# Substitutions in a minibinder for a Paracoccus CXXCW motif protein

The target is the PQQ-dependent catabolism-associated CXXCW motif protein from Paracoccus.

Target sequence: MAVAAEQPVLFDQSGYRLDSYRAPVPETAPGARTLDLPQVRALIGQGWIPVDVMGARAFDIGADGEWILPERHRSIPGAHWLPVVGWGRLKPWQSDYLDASLERITGGDRATGLILFCKVDCWLSWNAAKRIAGRGYANLGWFPGGVEAWEDAGLPLAEIRPEPHRGDWSR

Starting binder sequence: DDDDDDDELEITTFYVYYPGNVLILIAVLKNGKITVPYVRTENGGDDPEISYAELKDLAEKVRRLMRRELRRRRDDDDDDDDDDD

A model of the two together, with the target as the first chain:
Amino acid sequence: MAVAAEQPVLFDQSGYRLDSYRAPVPETAPGARTLDLPQVRALIGQGWIPVDVMGARAFDIGADGEWILPERHRSIPGAHWLPVVGWGRLKPWQSDYLDASLERITGGDRATGLILFCKVDCWLSWNAAKRIAGRGYANLGWFPGGVEAWEDAGLPLAEIRPEPHRGDWSR
Amino acid sequence: DDDDDDDELEITTFYVYYPGNVLILIAVLKNGKITVPYVRTENGGDDPEISYAELKDLAEKVRRLMRRELRRRRDDDDDDDDDDD
């Protein structure tokens, strides 16, 4: 084996993607049904909730849970944005943020339909699907075509806001 | 310090997402110093319901974010999504 100076470790022992998040994704995500655009639109029409897990490059959070970002985010209309839950390893506050946000979004009903997405070739939504399935959410869709597929079909985007986080986030 | 032809001048807009509103903070790097001279709401008017203590805290957080963004711009090879604690 030739010694490479820096080959990133791509997966942890549990199978979460750890690096190179913008890269070709597999055809399926654990615990989720892979969806194309017509299926996404149909499920949204049936009350499934789109959840955008595109990562925030830079952020801070104010004392009342307000996200501070150097960007405005446009996505599928009505989507909830969870910007820190698709990494391969979550800090404890990010795990708490995910759990609290999903509880709020679903009203505590683990049977609520959720559609997880980010961009095309984006492992963040793949990781999020695996993680959220592990929390017992029974009705998950994974939309690997992401915002690009929606936009390429001529469908409008809307500005969406990150779900707030109240509590300690520095750990 | 140098004149405008040699000065560092960067302007970055930051958004704070409140229920029903967005607070806009404009951070300015000039001559190595970062200030936040402008704060307004997207819905118009001044920033009416933000205490001085909250505004000071937001401005400090924005200055920290601006420094992080400037490091990212210098280091074009890395897309550094800092999760610093």
């Amino acid at each position: 084996m030739a010694v490479a100076a820096e080959q990133p470790v791509l997966f942890d022992q549990s199978g979460y993607r750890l690096d190179s998040y913008r890269a070709p994704v597999p055809e399926t995500a654990p615990g989720a049904r892979t969806l194309d655009l017509p299926q996404v639109r149909a499920l949204i029409g049936q009350g499934w909730i789109p959840v955008d897990v595109m990562g925030a490059r830079a952020f801070d959070i104010g004392a009342d849970g307000e996200w501070i970002l150097p960007e405005r985010h446009r996505s599928i209309p009505g989507a909830h944005w969870l910007p820190v839950v698709g990494w391969g390893r979550l800090k404890p506050w990010q795990s708490d943020y995910l759990d609290a946000s999903l509880e709020r979004i679903t009203g505590g009903d683990r049977a609520t339909g959720l559609i997880l997405f980010c961009k095309v070739d984006c492992w963040l939504s793949w990781n999020a699907a695996k993680r959220i399935a592990g929390r017992g959410y029974a009705n998950l869709g994974w939309f690997p075509g992401g915002v690009e597929a929606w936009e390429d079909a001529g469908l409008p985007l809307a500005e969406i806001r990150p779900e707030p986080h109240r509590g300690d986030w520095s750990r | 310090d140098d004149d405008d032809d040699d000065d560092e001048l960067e302007i970055t807009t930051f958004y704070v997402y409140y229920p029903g509103n967005v607070l806009i903070l404009i951070a300015v790097l000039k001559n190595g110093k970062i200030t936040v001279p402008y704060v307004r709401t997207e819905n118009g008017g001044d920033d009416p319901e933000i205490s001085y203590a909250e505004l000071k805290d937001l401005a400090e957080k924005v200055r920290r974010l601006m420094r992080r963004e400037l490091r990212r711009r210098r280091d074009d090879d890395d897309d550094d999504d800092d999760d610093d604690d």

Every structure and every effect on binding described here is a computer prediction, not a measurement.

1. What does p.Val22Arg + p.Asp81Leu do to the starting binder? Val22, on its second strand, grazes target Arg72 and Arg161, while Asp81, in its acidic tail, has no steady contact. Prediction: The candidate ranks lower. Binder Arg22 forms a salt bridge with target Glu159 but presses against the like-charged target Arg72, and Leu81 finds no partner. Binder Glu42 loses its salt bridge to that arginine, and Tyr17 its hydrogen bond to the target Glu71 backbone. The added positive charge may disturb this polar patch.

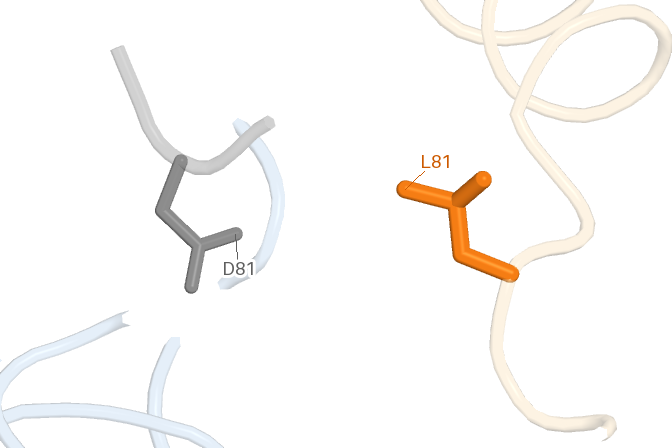
Close-up of p.Asp81Leu, old side chain gray and new one orange, with no target residue (blue in these views) near enough to appear. Dashes in these pictures mark polar contacts in a single prediction; the text follows the consensus of the predictions, so the two can differ.

2. How does p.Gly20Gln + p.Lys61Gly fare? Binder Gly20, between strands, brushes target Arg161, and Lys61, on the helix, rests against target Asp60, Ile61, Gly62 and Ile68. Prediction: Predicted affinity falls sharply, and no reliable binding mode emerges. Glycine removes the lysine's packing and tends to destabilize helices, though glutamine could also strain the turn.

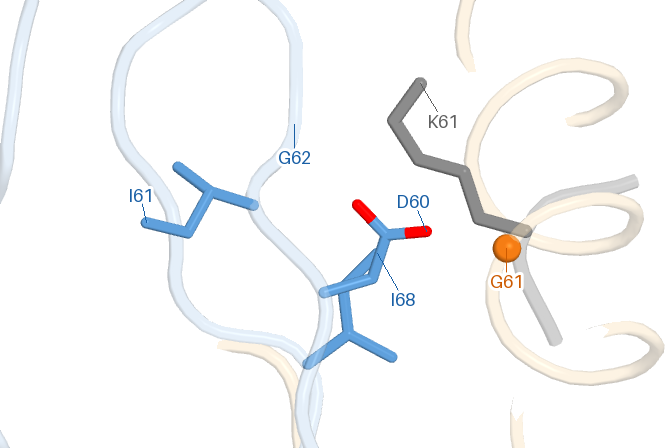
The p.Lys61Gly site with target Asp60, Ile61, Gly62 and Ile68.

3. What follows from p.Thr13Ser + p.Val22Ala? Both strand residues sit at the interface's margin, Thr13 by target Leu69 and Pro70, and Val22 by target Arg72 and Arg161. Prediction: The candidate ranks much lower, and its placement is uncertain. Such light contacts do not explain this. Beta-branched residues favor strands, so losing them may weaken the binder's own sheet.

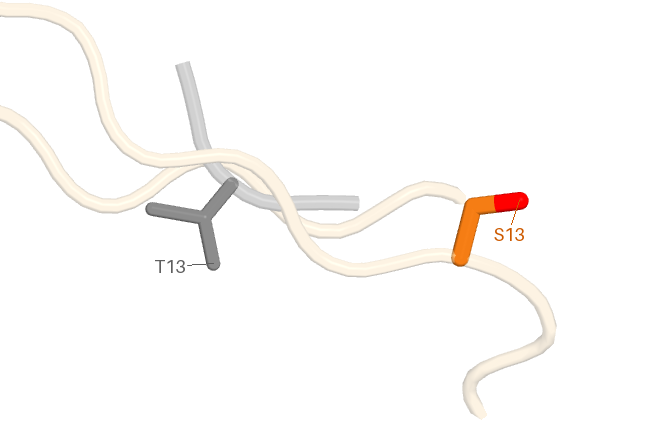
The p.Thr13Ser site, with no target residue close enough to draw.

4. What is the effect of p.Asp83Gln + p.Asp84Gln? Neither of these tail aspartates has a lasting contact with the target. Prediction: The predicted effect is positive, and this candidate becomes the working design. The glutamines make no steady contacts either, so the reason is unclear, although a less negative tail may be easier to accommodate.

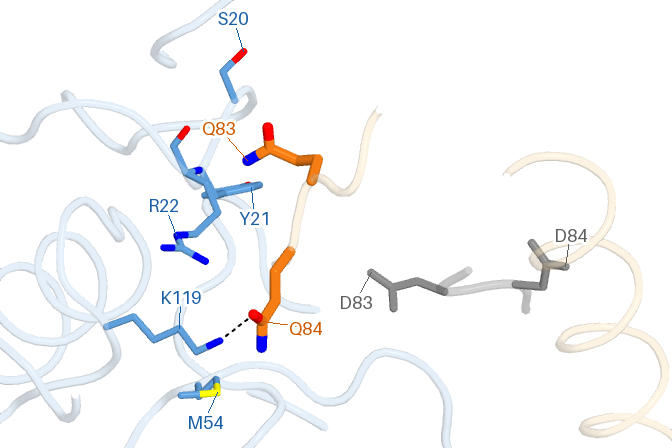
The p.Asp83Gln + p.Asp84Gln sites near target Ser20, Tyr21, Arg22, Met54 and Lys119.

5. Where does p.Val16Ile + p.Glu42Gln lead? Val16, on the binder's first strand, lies against target Glu66 and Ile68. Loop residue Glu42 pairs with target Arg72 while sitting near the like-charged target Glu159. Prediction: The candidate is predicted to bind far more weakly and cannot be placed with confidence. Neutral glutamine cannot form the salt bridge, and isoleucine may crowd the paired strands. Either could be responsible.

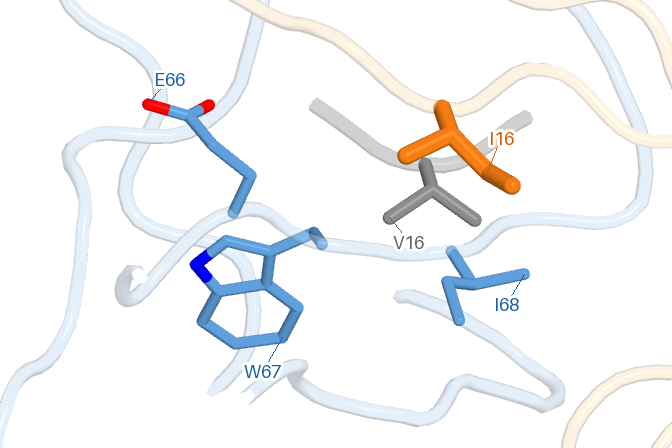
The p.Val16Ile site beside target Glu66, Trp67 and Ile68.

6. How does p.Phe14Met + p.Leu65Val compare with the working design? Binder Phe14, on the first strand, covers target Ile68 and Pro70, and helical Leu65 meets target Ala58, Phe59, Asp60 and Ile68. Prediction: Predicted affinity falls. Met14 keeps only Pro70. Val65 retains the leucine's partners and adds target Pro70, while binder Gln84 reaches target Trp87. Smaller side chains may fill this hydrophobic patch less well, and valine is a poorer helix former.

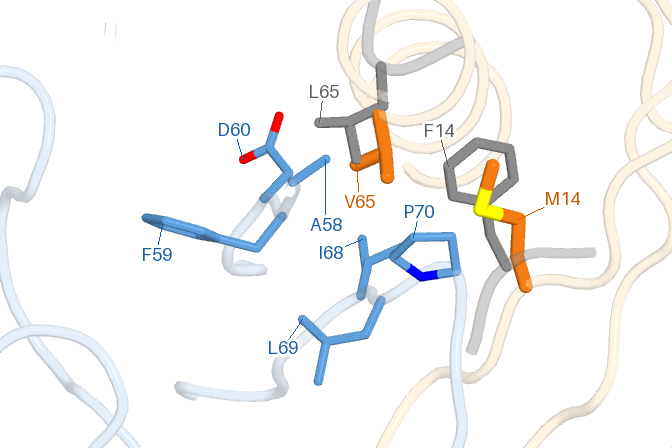
The p.Phe14Met + p.Leu65Val sites with target Ala58 to Asp60 and Ile68 to Pro70.

7. What comes of p.Pro19Lys + p.Glu42Thr + p.Glu54Val? Binder Pro19, in a loop, has no steady partner, Glu42 bridges to target Arg72, and helical Glu54 lies near the acidic target Asp64 and Glu66. Prediction: The predicted effect is strongly negative, with no dependable complex. Any relief of repulsion at position 54 may be outweighed by losing the salt bridge or the proline's hold on the turn.

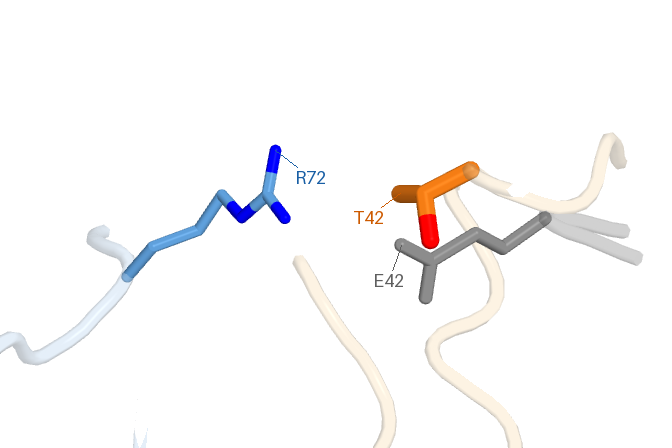
The p.Glu42Thr site and target Arg72.

8. What happens with p.Phe14Tyr + p.Val16Ala + p.Glu42Asp? Binder Phe14 and Val16 flank target Ile68, also touching target Pro70 and Glu66 respectively, and Glu42 pairs with target Arg72. Prediction: The candidate ranks far lower and has no convincing docked position. Tyrosine adds a polar hydroxyl, alanine gives up packing, and aspartate keeps the charge with less reach. Their separate costs are unknown.

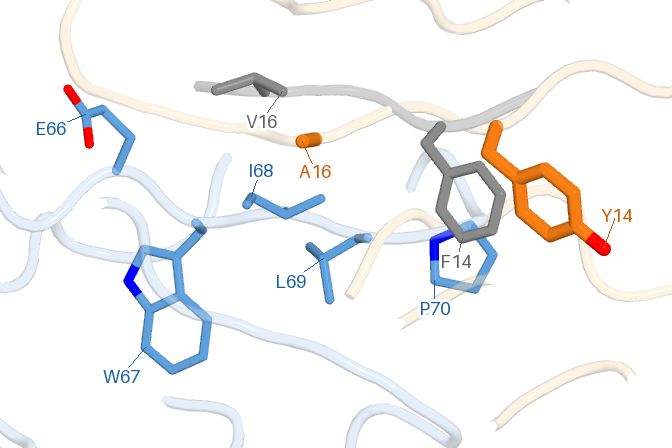
The p.Phe14Tyr + p.Val16Ala sites along target Glu66 to Pro70.

9. What does p.Phe14Leu + p.Tyr15Met change? Binder Phe14 rests on target Ile68 and Pro70. Tyr15 shares a backbone hydrogen bond with target Leu69 and lies over target Pro70, Glu71 and Arg72. Prediction: Predicted affinity drops steeply, leaving the binding mode unresolved. Methionine could still make the backbone bond, so the loss of broad aromatic surfaces is the likelier cause.

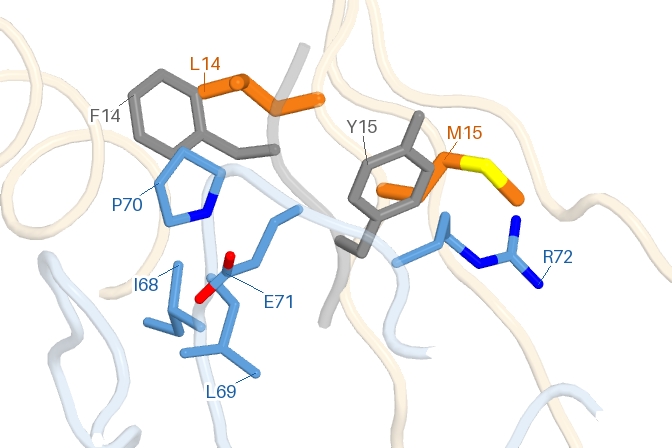
The p.Phe14Leu + p.Tyr15Met sites along target Ile68 to Arg72.

10. How does the binder respond to p.Phe14Glu + p.Lys61Tyr? Its Phe14 contacts target Ile68 and Pro70, and its Lys61 contacts target Asp60, Ile61 and Ile68. Prediction: Binding is predicted to be much weaker, and no trustworthy arrangement appears. Glutamate would put a charge on a nonpolar patch, while tyrosine replaces a flexible positive side chain with a bulky ring beside an acidic residue.

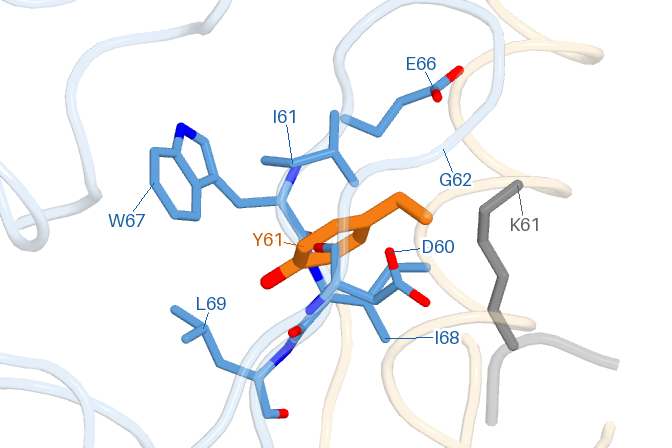
The p.Lys61Tyr site with target Asp60 to Gly62 and Glu66 to Leu69.

11. What results from p.Phe14Gln + p.Glu42Asp + p.Arg64Met? Binder Phe14 sits on target Ile68 and Pro70, Glu42 pairs with target Arg72, and helical Arg64 only skims target Asp60. Prediction: The predicted effect is strongly negative, and the binder's position is uncertain. Polar glutamine probably suits the hydrophobic patch poorly, although the shorter acid and the lost arginine may contribute.

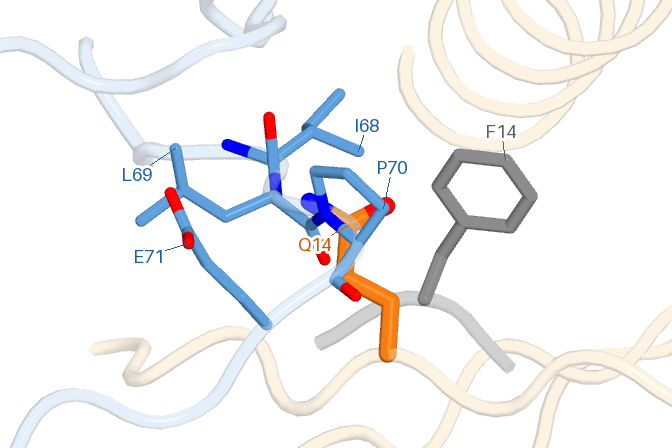
The p.Phe14Gln site beside target Ile68 to Glu71.

12. What about p.Asp7Asn + p.Asp81Phe? These aspartates lie near opposite ends of the binder, and neither engages the target steadily. Prediction: The candidate is predicted to bind more tightly and becomes the working design. Asn7 stays free, but Phe81 nestles among target Tyr21, Arg22, Met54, Gly55, Trp87 and Leu124. Binder Asp80 gains salt bridges to target Arg22 and Lys119 and packs against target Met54, while Phe14 slips off target Ile68. The new ring plausibly anchors the tail in a largely hydrophobic pocket, which leucine did not occupy in candidate 1.

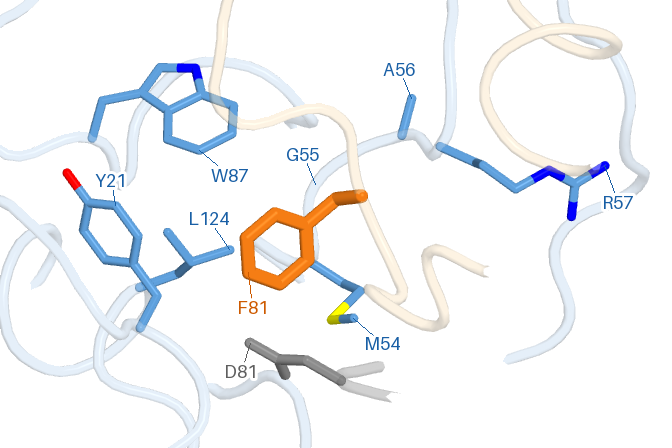
The p.Asp81Phe site among target Tyr21, Met54, Gly55, Trp87 and Leu124.

13. How does p.Tyr18Asn + p.Asp80Thr + p.Asp85Gln turn out? Binder Tyr18, on the first strand, leans on target Glu66, and its backbone hydrogen-bonds to target Arg161. In the tail, Asp80 contacts target Arg22, Lys119 and Met54, while Asp85 touches target Phe59 and pairs with target Lys91. Prediction: It ranks lower. Asn18, Thr80 and Gln85 merely graze target Glu66, Arg57 and Lys91, respectively. Binder Phe14 regains target Ile68, but Glu42 loses its salt bridge and other packing shifts. Removing acids that face basic target residues probably loosens the tail.

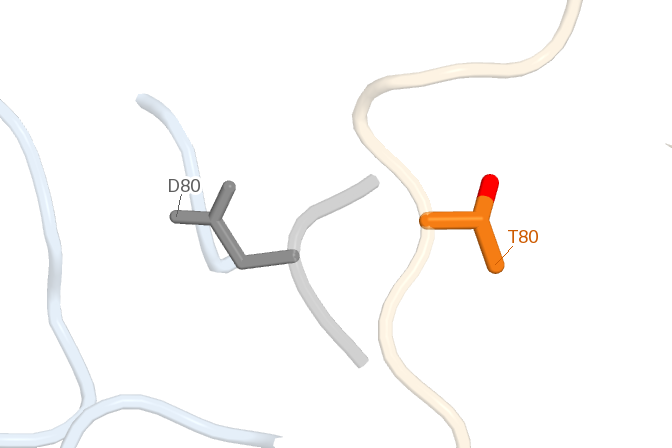
The p.Asp80Thr site, with no target residue within drawing range.

14. What is expected of p.Tyr18Arg + p.Asn21Gly + p.Asp82Thr? Binder Tyr18 touches target Glu66, and both it and Asn21, on the second strand, bond through their backbones to target Arg161. Tail residue Asp82 makes backbone hydrogen bonds with target Ala56 and Arg57. Prediction: Predicted affinity rises, making this the working design. Arg18 lies against target Glu66, Gly21 has no steady partner, and Thr82 brushes target Trp87. Binder Phe81 trades target Gly55 and Trp87 for Cys122, and Asp80 loses target Arg22 and nears target Glu71. With several hydrogen bonds gone, the contacts hardly explain the gain, though arginine may complement the acidic Glu66.

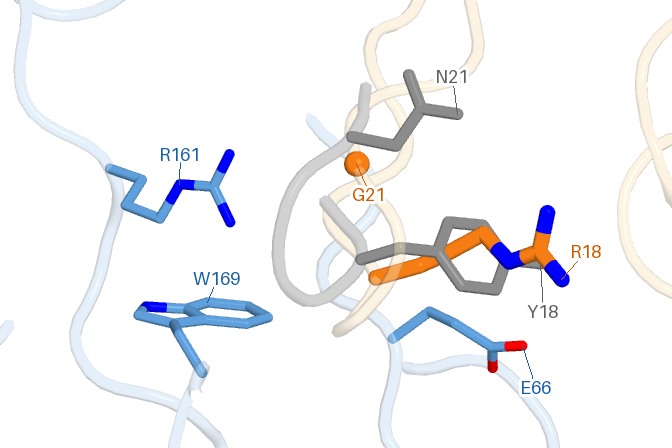
The p.Tyr18Arg + p.Asn21Gly sites with target Glu66, Arg161 and Trp169.

15. What does p.Arg18Pro + p.Leu65Ile + p.Glu69Lys bring? Binder Arg18 touches target Glu66, and Leu65 meets target Ala58, Phe59, Asp60 and Ile68. Helical Glu69 packs against target Pro70 and Arg57, forming a salt bridge with the latter. Prediction: The predicted effect is negative. Ile65 loses target Ala58, and Lys69 only skims that alanine and Pro70. Binder Tyr17, Pro18 and Gly21 gain backbone bonds to target Arg161, but these apparently do not compensate. Reversing the charge opposite target Arg57 is a likely cost.

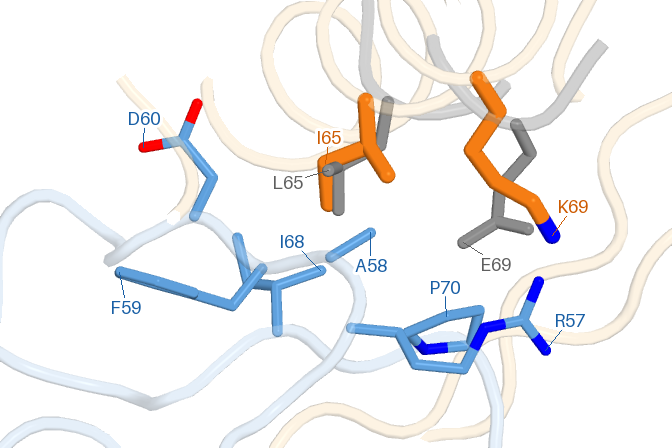
The p.Leu65Ile + p.Glu69Lys sites with target Arg57 to Asp60, Ile68 and Pro70.

16. How does p.Phe14Leu + p.Phe81Trp rank? Binder Phe14 covers target Ile68 and Pro70, and Phe81 sits among target Tyr21, Arg22, Met54 and Cys122. Prediction: The candidate ranks much lower. Leu14 holds only Pro70. Trp81 leaves target Tyr21 and adds target Lys119 and Leu124, while binder Asp80 loses its bridge to that lysine. The larger ring may displace the tail, but Leu14, also present in candidate 9, could account for much of the fall.

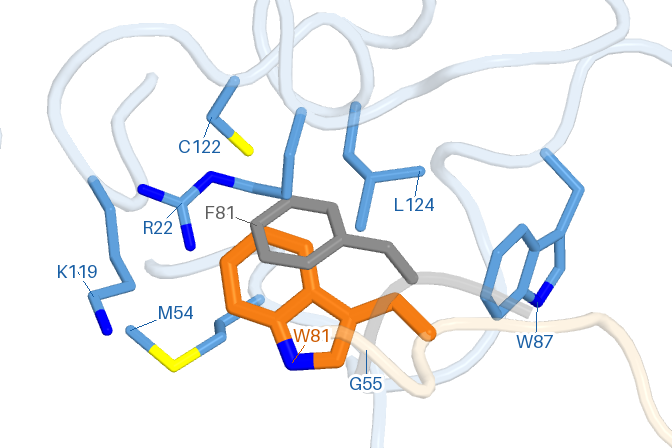
The p.Phe81Trp site among target Arg22, Met54, Lys119, Cys122 and Leu124.

17. What difference does p.Pro19Ser + p.Val22Ile make? Binder Pro19 has no lasting contact, and Val22 grazes target Arg161. Prediction: Predicted affinity is essentially unchanged, and the working design stays as it is. Ser19 meets target Trp169, Ile22 brushes target Arg72, Glu159 and Arg161, and binder Arg18 switches from packing to a salt bridge with target Glu66. These peripheral adjustments seem to matter little, and isoleucine preserves valine's preference for strands.

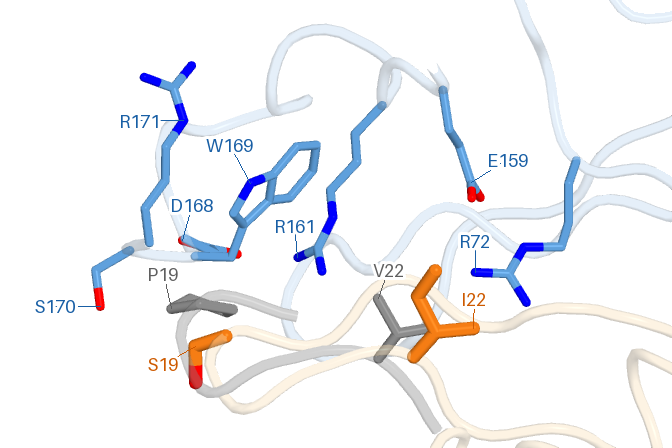
The p.Pro19Ser + p.Val22Ile sites with target Arg72, Glu159, Arg161 and Trp169.

The best design overall is candidate 14, which also carries the substitutions of candidates 4 and 12. It ranks far higher than the start, and its interface is predicted with confidence.

Final binder sequence: DDDDDDNELEITTFYVYRPGGVLILIAVLKNGKITVPYVRTENGGDDPEISYAELKDLAEKVRRLMRRELRRRRDDDDDDFTQQD

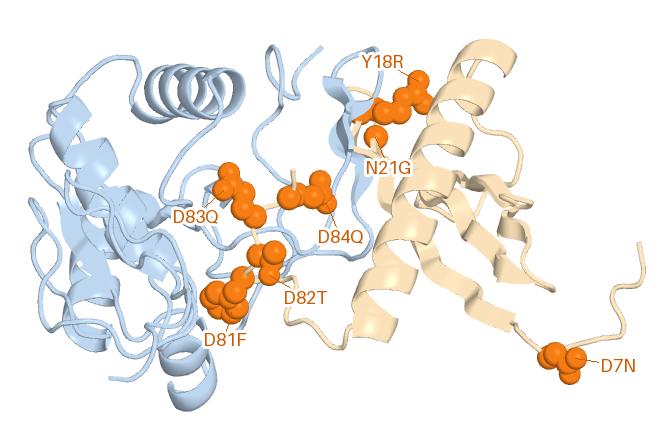
The final complex, target pale blue and binder pale orange, with side chains that differ from the start as orange spheres.

What does this target want from a binder? The predictions favor a strand paired with the target's own, with binder Tyr15 and Tyr17 bonding to the backbones of target Leu69 and Trp67. They favor hydrophobic cover around target Ile68 from binder Phe14, Val16, Leu58, Leu65 and the long side chain of Lys61. The preferred charges complement the target: binder Glu42 opposite Arg72, Glu69 opposite Arg57, Asp80 opposite Lys119 and perhaps Arg18 beside Glu66. In the tail, they favor Phe81 against target Tyr21, Arg22, Met54 and Cys122, followed by neutral residues, with Gln83 reaching target Trp87 and Gln84 reaching target Phe59.

The predictions disfavor replacing binder Phe14, Glu42 or Lys61, since every candidate that does so ranks lower. They also argue against positive charges at binder positions 22 and 69 and, less clearly, a larger ring at 81. Because every candidate combines substitutions, each of these preferences is an inference.